# Designing a minibinder against small ribosomal subunit protein bS16

The target is small ribosomal subunit protein bS16 from the Microgenomates group.

Target sequence: MLKIKLAPHGKKGDIQYRIVVAEENSKITGRWIDHLGFYRPRTKELVVDESEVKRWISLGAQPTEKIRRLLKIH

Starting binder sequence: PEEITVNAPERVGRRLFRRMKSFIERRRIPSVVLVFRAEGGRASLLLVAEGENFERAKNYMLEALRELEAEEQ

Predicted starting complex, target first:
Amino acid sequence: MLKIKLAPHGKKGDIQYRIVVAEENSKITGRWIDHLGFYRPRTKELVVDESEVKRWISLGAQPTEKIRRLLKIH
Amino acid sequence: PEEITVNAPERVGRRLFRRMKSFIERRRIPSVVLVFRAEGGRASLLLVAEGENFERAKNYMLEALRELEAEEQ
């Protein structure tokens, strides 16, 4: 099952998250199929390809709860 | 917060989005939001930011767009 999720990147105290499409079972390798943007919680910077997010959802990808809140998706 | 939307052919818009993503990631612009949308061969980029950060990001985006449009010719 494909998911749209936040993948951590960076160091303690300076974390950014990549917005990615990945297989549910790819947690060990950190592999992702597509990179849709990033979010930095410290500065609240948000960069996103909204059309690709919506396209992947229409293809059956499941956004995590954090993604739903961040991008304001139901 | 201020906002601007830029429209372009999708190919130009995707190149612009990549340049803006790199610019924002490098400069760390607090509270900036950049949203890319593409449909029907057209793209739009929505930029939201505050004060001087908005002006700086907007100016970079418009100059990059001008450069990319010239390359299409």
């Amino acid at each position: 099952m494909l998911k749209i999720k936040l993948a951590p990147h960076g160091k303690k105290g300076d974390i950014q998250y990549r917005i990615v499409v990945a297989e549910e079972n790819s947690k060990i390798t950190g592999r992702w199929i597509d990179h849709l943007g990033f979010y930095r919680p410290r500065t609240k910077e948000l960069v996103v390809d909204e059309s690709e997010v919506k396209r992947w959802i229409s293809l059956g990808a499941q956004p995590t709860e954090k993604i739903r809140r961040l991008l304001k998706i139901h | 917060p201020e906002e601007i939307t830029v429209n372009a052919p999708e190919r130009v818009g995707r190149r612009l989005f990549r340049r803006m993503k790199s610019f924002i990631e490098r400069r760390r612009i607090p509270s900036v939001v950049l949203v890319f949308r593409a449909e029907g061969g057209r793209a739009s980029l929505l930029l939201v930011a505050e004060g001087e950060n908005f002006e700086r990001a907007k100016n970079y985006m418009l100059e990059a767009l001008r450069e990319l449009e010239a390359e299409e010719q």

Every structure and binding effect here is computed rather than measured.

## Mutant 1

Q: Does the V32→L mutant retain, exceed or fall short of the starting binder's predicted binding?

A: It roughly retains it. Binder loop residue 32 stops resting against target E45 but keeps its backbone hydrogen bond to target L46, so the side-chain contact seems dispensable. The starting binder remains the working design, which only an improvement replaces.

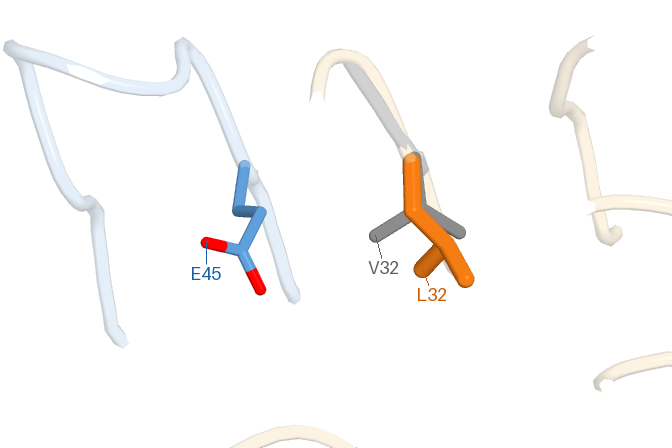
V32→L beside target E45, with the old side chain gray, the new one orange and the target residue blue. These views use one predicted model apiece and draw its polar contacts as dashes; some don't hold up in repeat predictions, and the text doesn't count them.

## Mutant 2

Q: Plainly, does L34→I help or harm predicted binding?

A: Neither, really. In the binder's second strand, isoleucine keeps leucine's backbone bonds to target L46 and V48 and its packing against target V47. These equally sized hydrophobic residues appear interchangeable here.

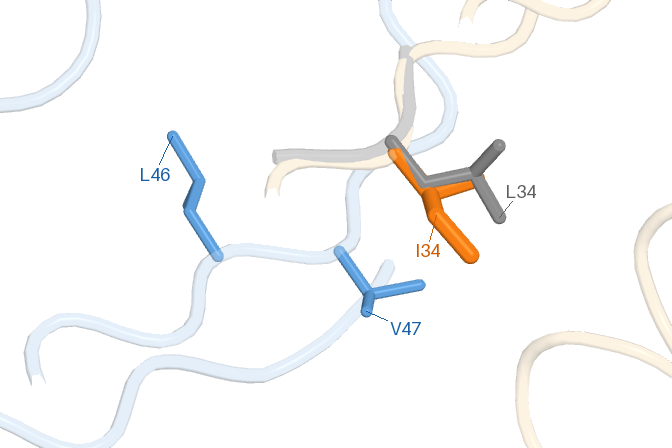
L34→I with target L46 and V47.

## Mutant 3

Q: Which label fits I24→L + R28→K + V32→P + V33→A: beneficial, detrimental or neutral?

A: Detrimental, by a large predicted margin. In the working design, binder I24 lies against target F38 and V47, binder R28 pairs with target D14, and both valines engage target L46. The mutant cannot be placed reliably, so its contacts are unknown. Proline lacks an amide hydrogen and may disrupt backbone pairing with target L46, but any of the four changes could contribute.

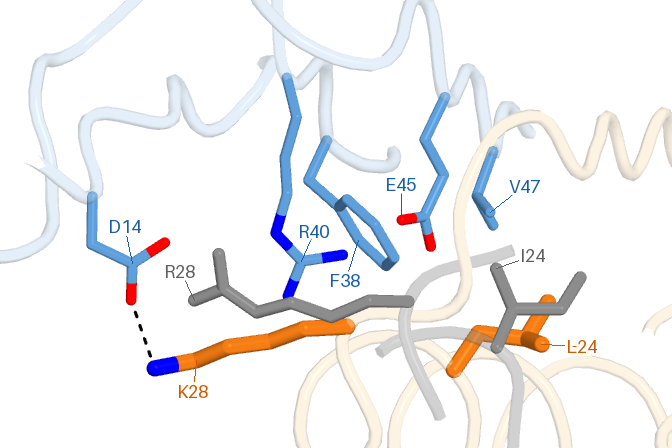
I24→L + R28→K with target D14, F38, R40, E45 and V47.

## Mutant 4

Q: Does K21→N + E25→K + L34→V + F36→I weaken or strengthen the binder's grip?

A: It greatly weakens the predicted grip. Binder positions 21, 34 and 36 keep their partners. Position 25, in the binder's first helix, loses its hydrogen bonds to target Q16 and R40 and brings a positive charge near target R18. Repulsion is a plausible cause, though the charge reversal is not tested alone.

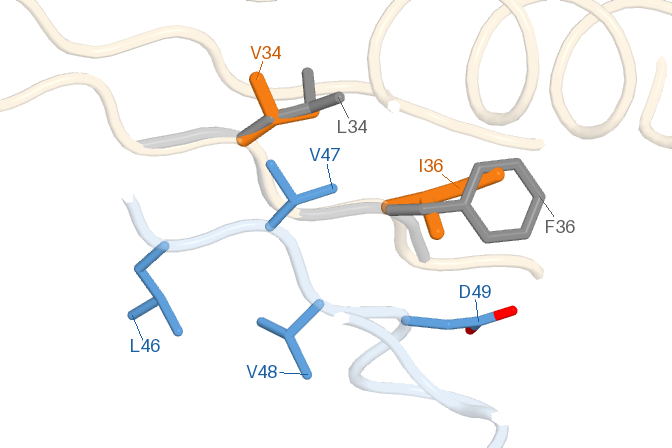
L34→V + F36→I with target L46, V47, V48 and D49.

## Mutant 5

Q: In the model, does L34→M + R37→H tighten or loosen the complex?

A: It loosens the modelled complex. Binder M34 preserves leucine's contacts, while binder residue 37 trades a salt bridge with target E50 for a hydrogen bond and leans on target S51. Histidine is mostly uncharged, so the lost charge pair may be responsible, although methionine's flexibility could also matter.

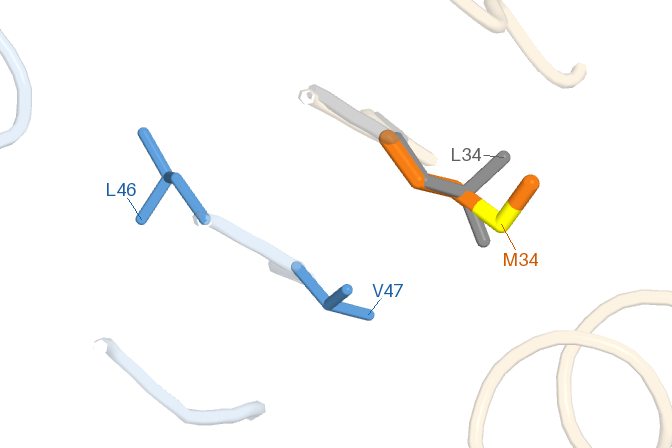
L34→M with target L46 and V47.

## Mutant 6

Q: Would R28→Q + V32→I bind more weakly or more strongly than the working design?

A: Probably neither; the predictions are roughly equal. Binder I32 keeps valine's contacts. Binder Q28 still touches target R40, but gives up both the salt bridge to target D14 and the like-charge encounter with that arginine. The two effects may cancel.

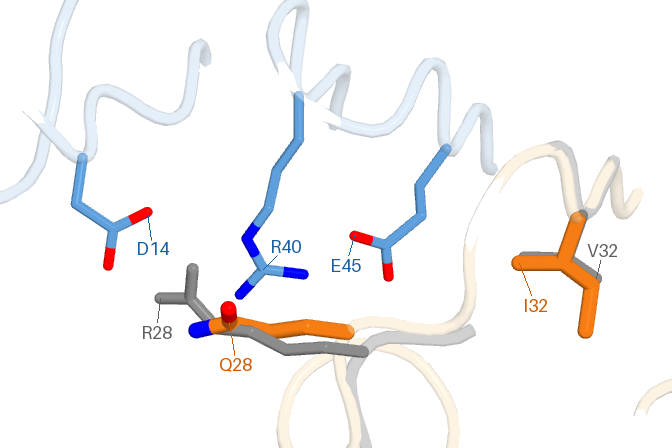
R28→Q + V32→I with target D14, R40 and E45.

## Mutant 7

Q: Does S31→G + F36→M retain, exceed or fall short of the working design's predicted binding?

A: It retains about the same level. Binder G31 still bonds to target T43, and binder M36 to target V48 and E50, all through backbone atoms. Methionine also lies against target D49 as phenylalanine does, suggesting that the aromatic ring offers nothing special there.

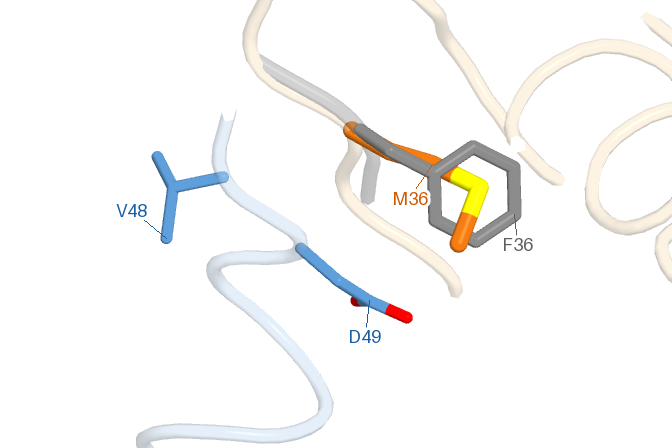
F36→M with target V48 and D49.

## Mutant 8

Q: Put simply, is V33→I expected to help or harm binding?

A: Neither, really. Both side chains sit against target L46 from the binder's second strand. Both are also β-branched, a shape that suits strands, and the extra carbon finds no new partner.

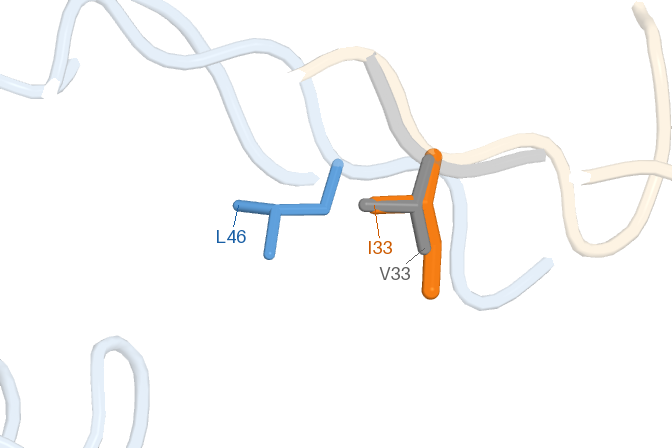
V33→I with target L46.

## Mutant 9

Q: Is E63→A best labelled beneficial, detrimental or neutral?

A: Neutral, by prediction. Position 63 lies in the binder's second helix, where neither residue makes lasting contact with the target. That probably explains why removing the charge matters little.

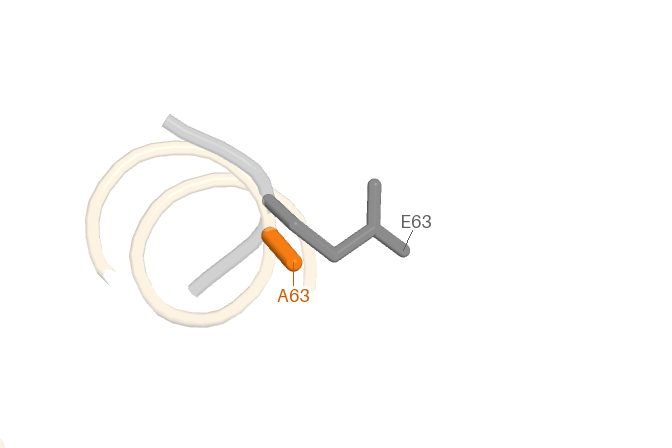
E63→A, with no target residue near enough to draw.

## Mutant 10

Q: Could you say whether K21→M weakens or strengthens the grip?

A: It strengthens the predicted grip, and M21 enters the working design. Like lysine, methionine reaches from the binder's first helix to target F38 and V47. It probably suits this hydrophobic patch because it offers similar reach without a charge that needs water around it.

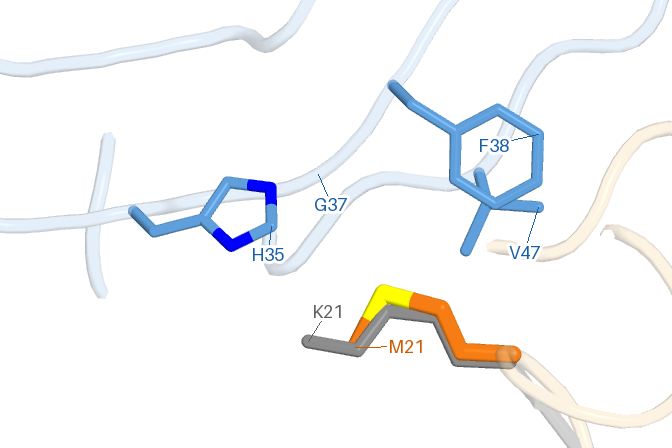
K21→M with target H35, G37, F38 and V47.

## Mutant 11

Q: Do the binder changes V32→A + F36→K + V48→T + E72→D tighten or loosen the modelled complex?

A: They tighten it, and all four carry forward. Binder K36 keeps phenylalanine's contacts and adds a salt bridge to target D49 and hydrogen bonding to target S51. Binder A32 leaves target E45 but stays bonded to target L46, while binder positions 48 and 72 have no stable target contact before or after.

Elsewhere, binder R18 gains a salt bridge to target D34, binder R14 loses those to target D49 and E52, and binder A38 loses its bond to target S51. Lysine beside an acidic residue is the likeliest source of the gain, but this mutant does not isolate it.

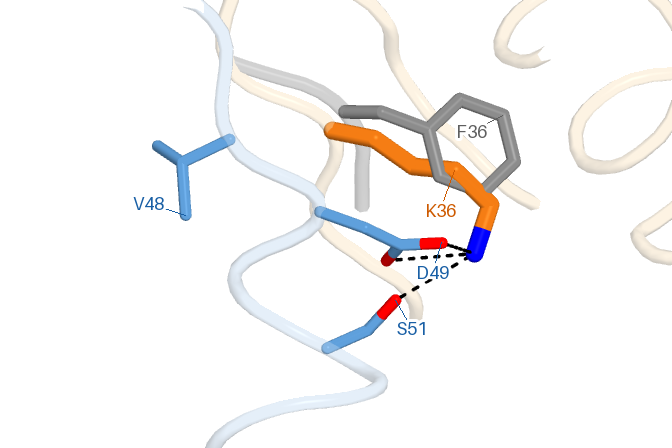
F36→K with target V48, D49 and S51.

## Mutant 12

Q: Would V33→T + K36→F bind more weakly or more strongly than the working design?

A: More weakly, the prediction says, so K36 stays. Binder T33 settles against target L46, which valine now only grazes. Binder F36 forfeits lysine's links to target D49 and S51, keeping only packing on the former, and binder R14 and A38 reclaim those partners. Binder R18 also loses target D34, and binder V35 loses target V48. This supports a role for lysine, although threonine may share the cost.

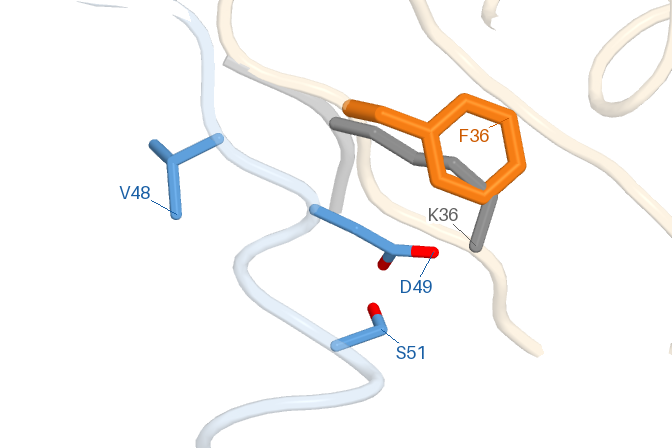
K36→F with target V48, D49 and S51.

## Mutant 13

Q: Does R27→E + S31→N retain, exceed or fall short of the working design's predicted binding?

A: It exceeds it, and both changes join the working design. Position 27, in the binder's first helix, has no persistent target partner either way, and binder N31 keeps serine's backbone bond to target T43. The contacts do not explain the gain.

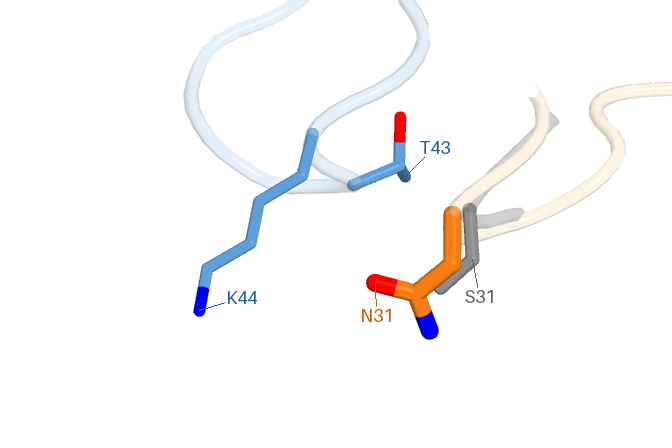
S31→N with target T43 and K44.

## Mutant 14

Q: Plainly, does E25→Y + A32→F help or harm binding?

A: It harms predicted binding severely. Binder Y25 keeps the contacts with target Q16 and F38 but loses the backbone hydrogen bond involving target R40. Binder F32 adds packing on target V47, and binder R14 regains a salt bridge with target E52, yet neither rescues the design. The lost bond or the bulk of either ring could be responsible.

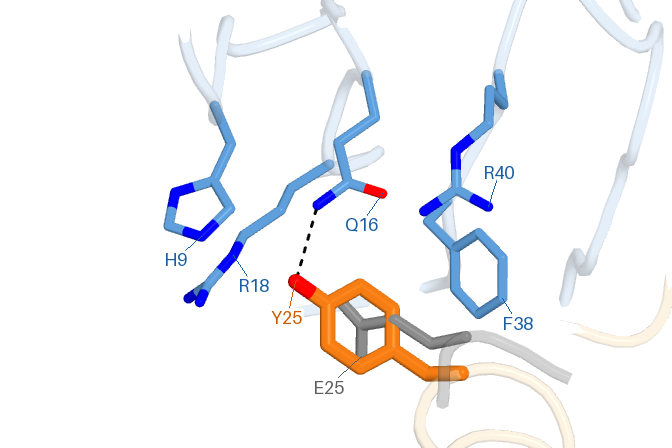
E25→Y with target H9, Q16, R18, F38 and R40.

## Mutant 15

Q: Which label fits N31→A + A32→V + L34→F + V35→S: beneficial, detrimental or neutral?

A: Strongly detrimental in the prediction. Binder positions 31, 32 and 34 lose their backbone bonds to the target. Instead, binder V33 pairs with target L46, and binder S35 with target V48, E50 and S51. Binder E25, I29 and K36 lose bonds to target R40, E45 and V48, respectively. The strand appears to slip out of register, though no single change can be blamed.

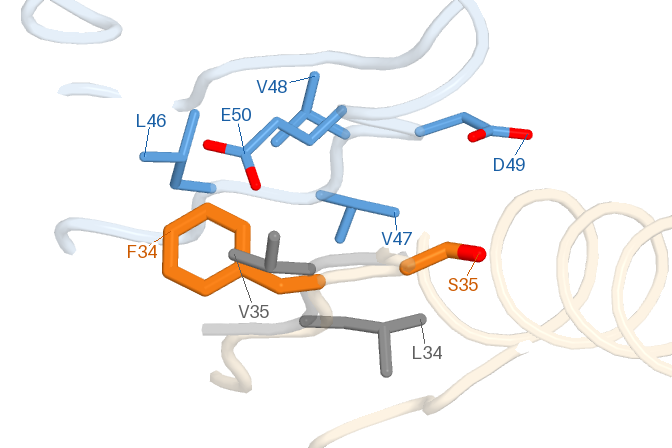
L34→F + V35→S with target L46, V47, V48, D49 and E50.

## Mutant 16

Q: Does E10→Y weaken or strengthen the binder's grip?

A: Neither; the predicted grip is essentially unchanged, so E10 stays. This glutamate in the binder's first helix has no regular target partner, whereas tyrosine hydrogen-bonds to target E52. The new bond may merely replace one with water.

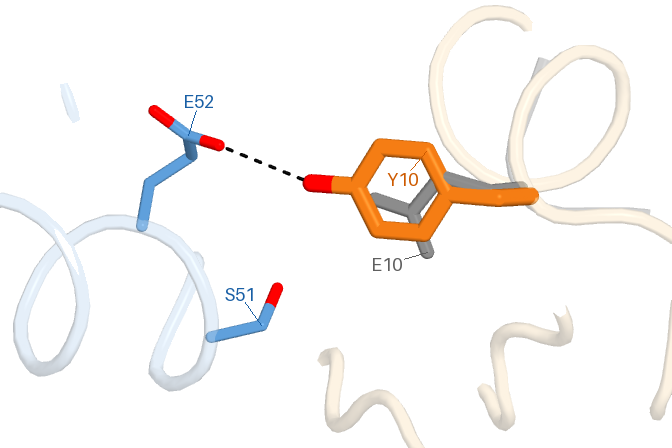
E10→Y with target S51 and E52.

## Mutant 17

Q: In the model, does K36→Y tighten or loosen the complex?

A: It loosens the modelled complex. Tyrosine keeps the backbone pairing with target V48 and E50 but loses the salt bridge to target D49 and the bonds to target S51. Binder A38 regains that serine, while binder V35 comes away from target V48. This lone change shows that lysine is preferred over tyrosine here, probably for its positive charge.

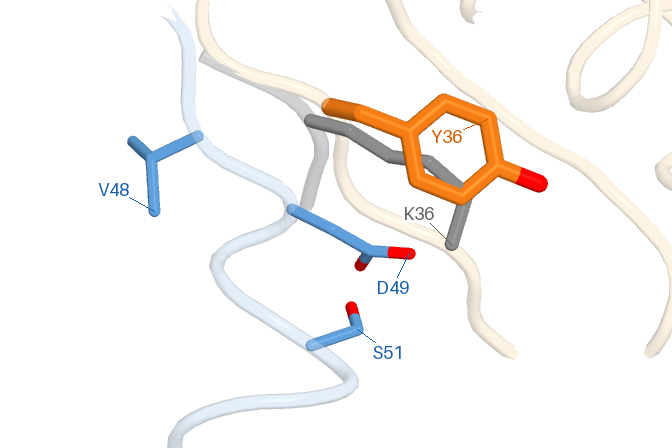
K36→Y with target V48, D49 and S51.

## The final design and what the target wants

The best design is mutant 13, which differs from the start by K21→M + R27→E + S31→N + V32→A + F36→K + V48→T + E72→D. It is predicted to bind far better than the starting binder, with a confidently modelled interface.

Final sequence: PEEITVNAPERVGRRLFRRMMSFIERERIPNAVLVKRAEGGRASLLLTAEGENFERAKNYMLEALRELEAEDQ

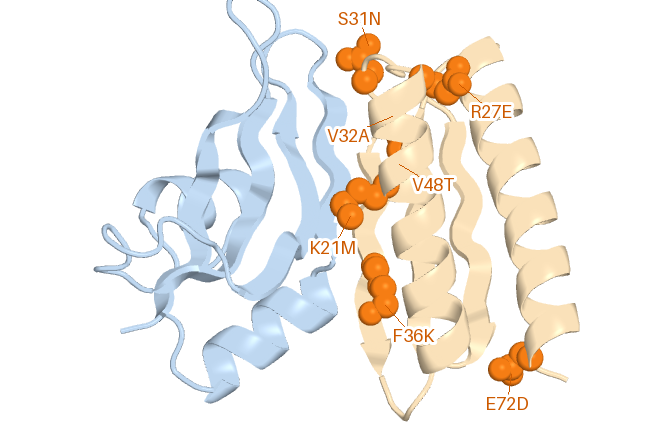
The final complex, with the target pale blue, the binder pale orange and side chains that differ from the start as orange spheres.

The predictions favor a binder whose residues 31, 32, 34 and 36 pair backbone to backbone with the target between T43 and S51. Along this binder stretch, they favor leucine or isoleucine at 34 against target V47, lysine at 36 beside target D49, and probably arginine at 37 beside target E50. Binder position 32 accepts alanine, valine, leucine or isoleucine.

On the binder's first helix, the predictions favor hydrophobic side chains over target F38 and V47, with methionine preferred to lysine at 21, flanked by F17 and I24. Binder E25, bonded to target Q16 and R40, seems worth keeping.

They argue against replacing binder K36 with an aromatic residue, or disturbing the strand register. Lysine or tyrosine at 25, proline or phenylalanine at 32, and phenylalanine at 34 with serine at 35 also look risky, although each appears only alongside other changes.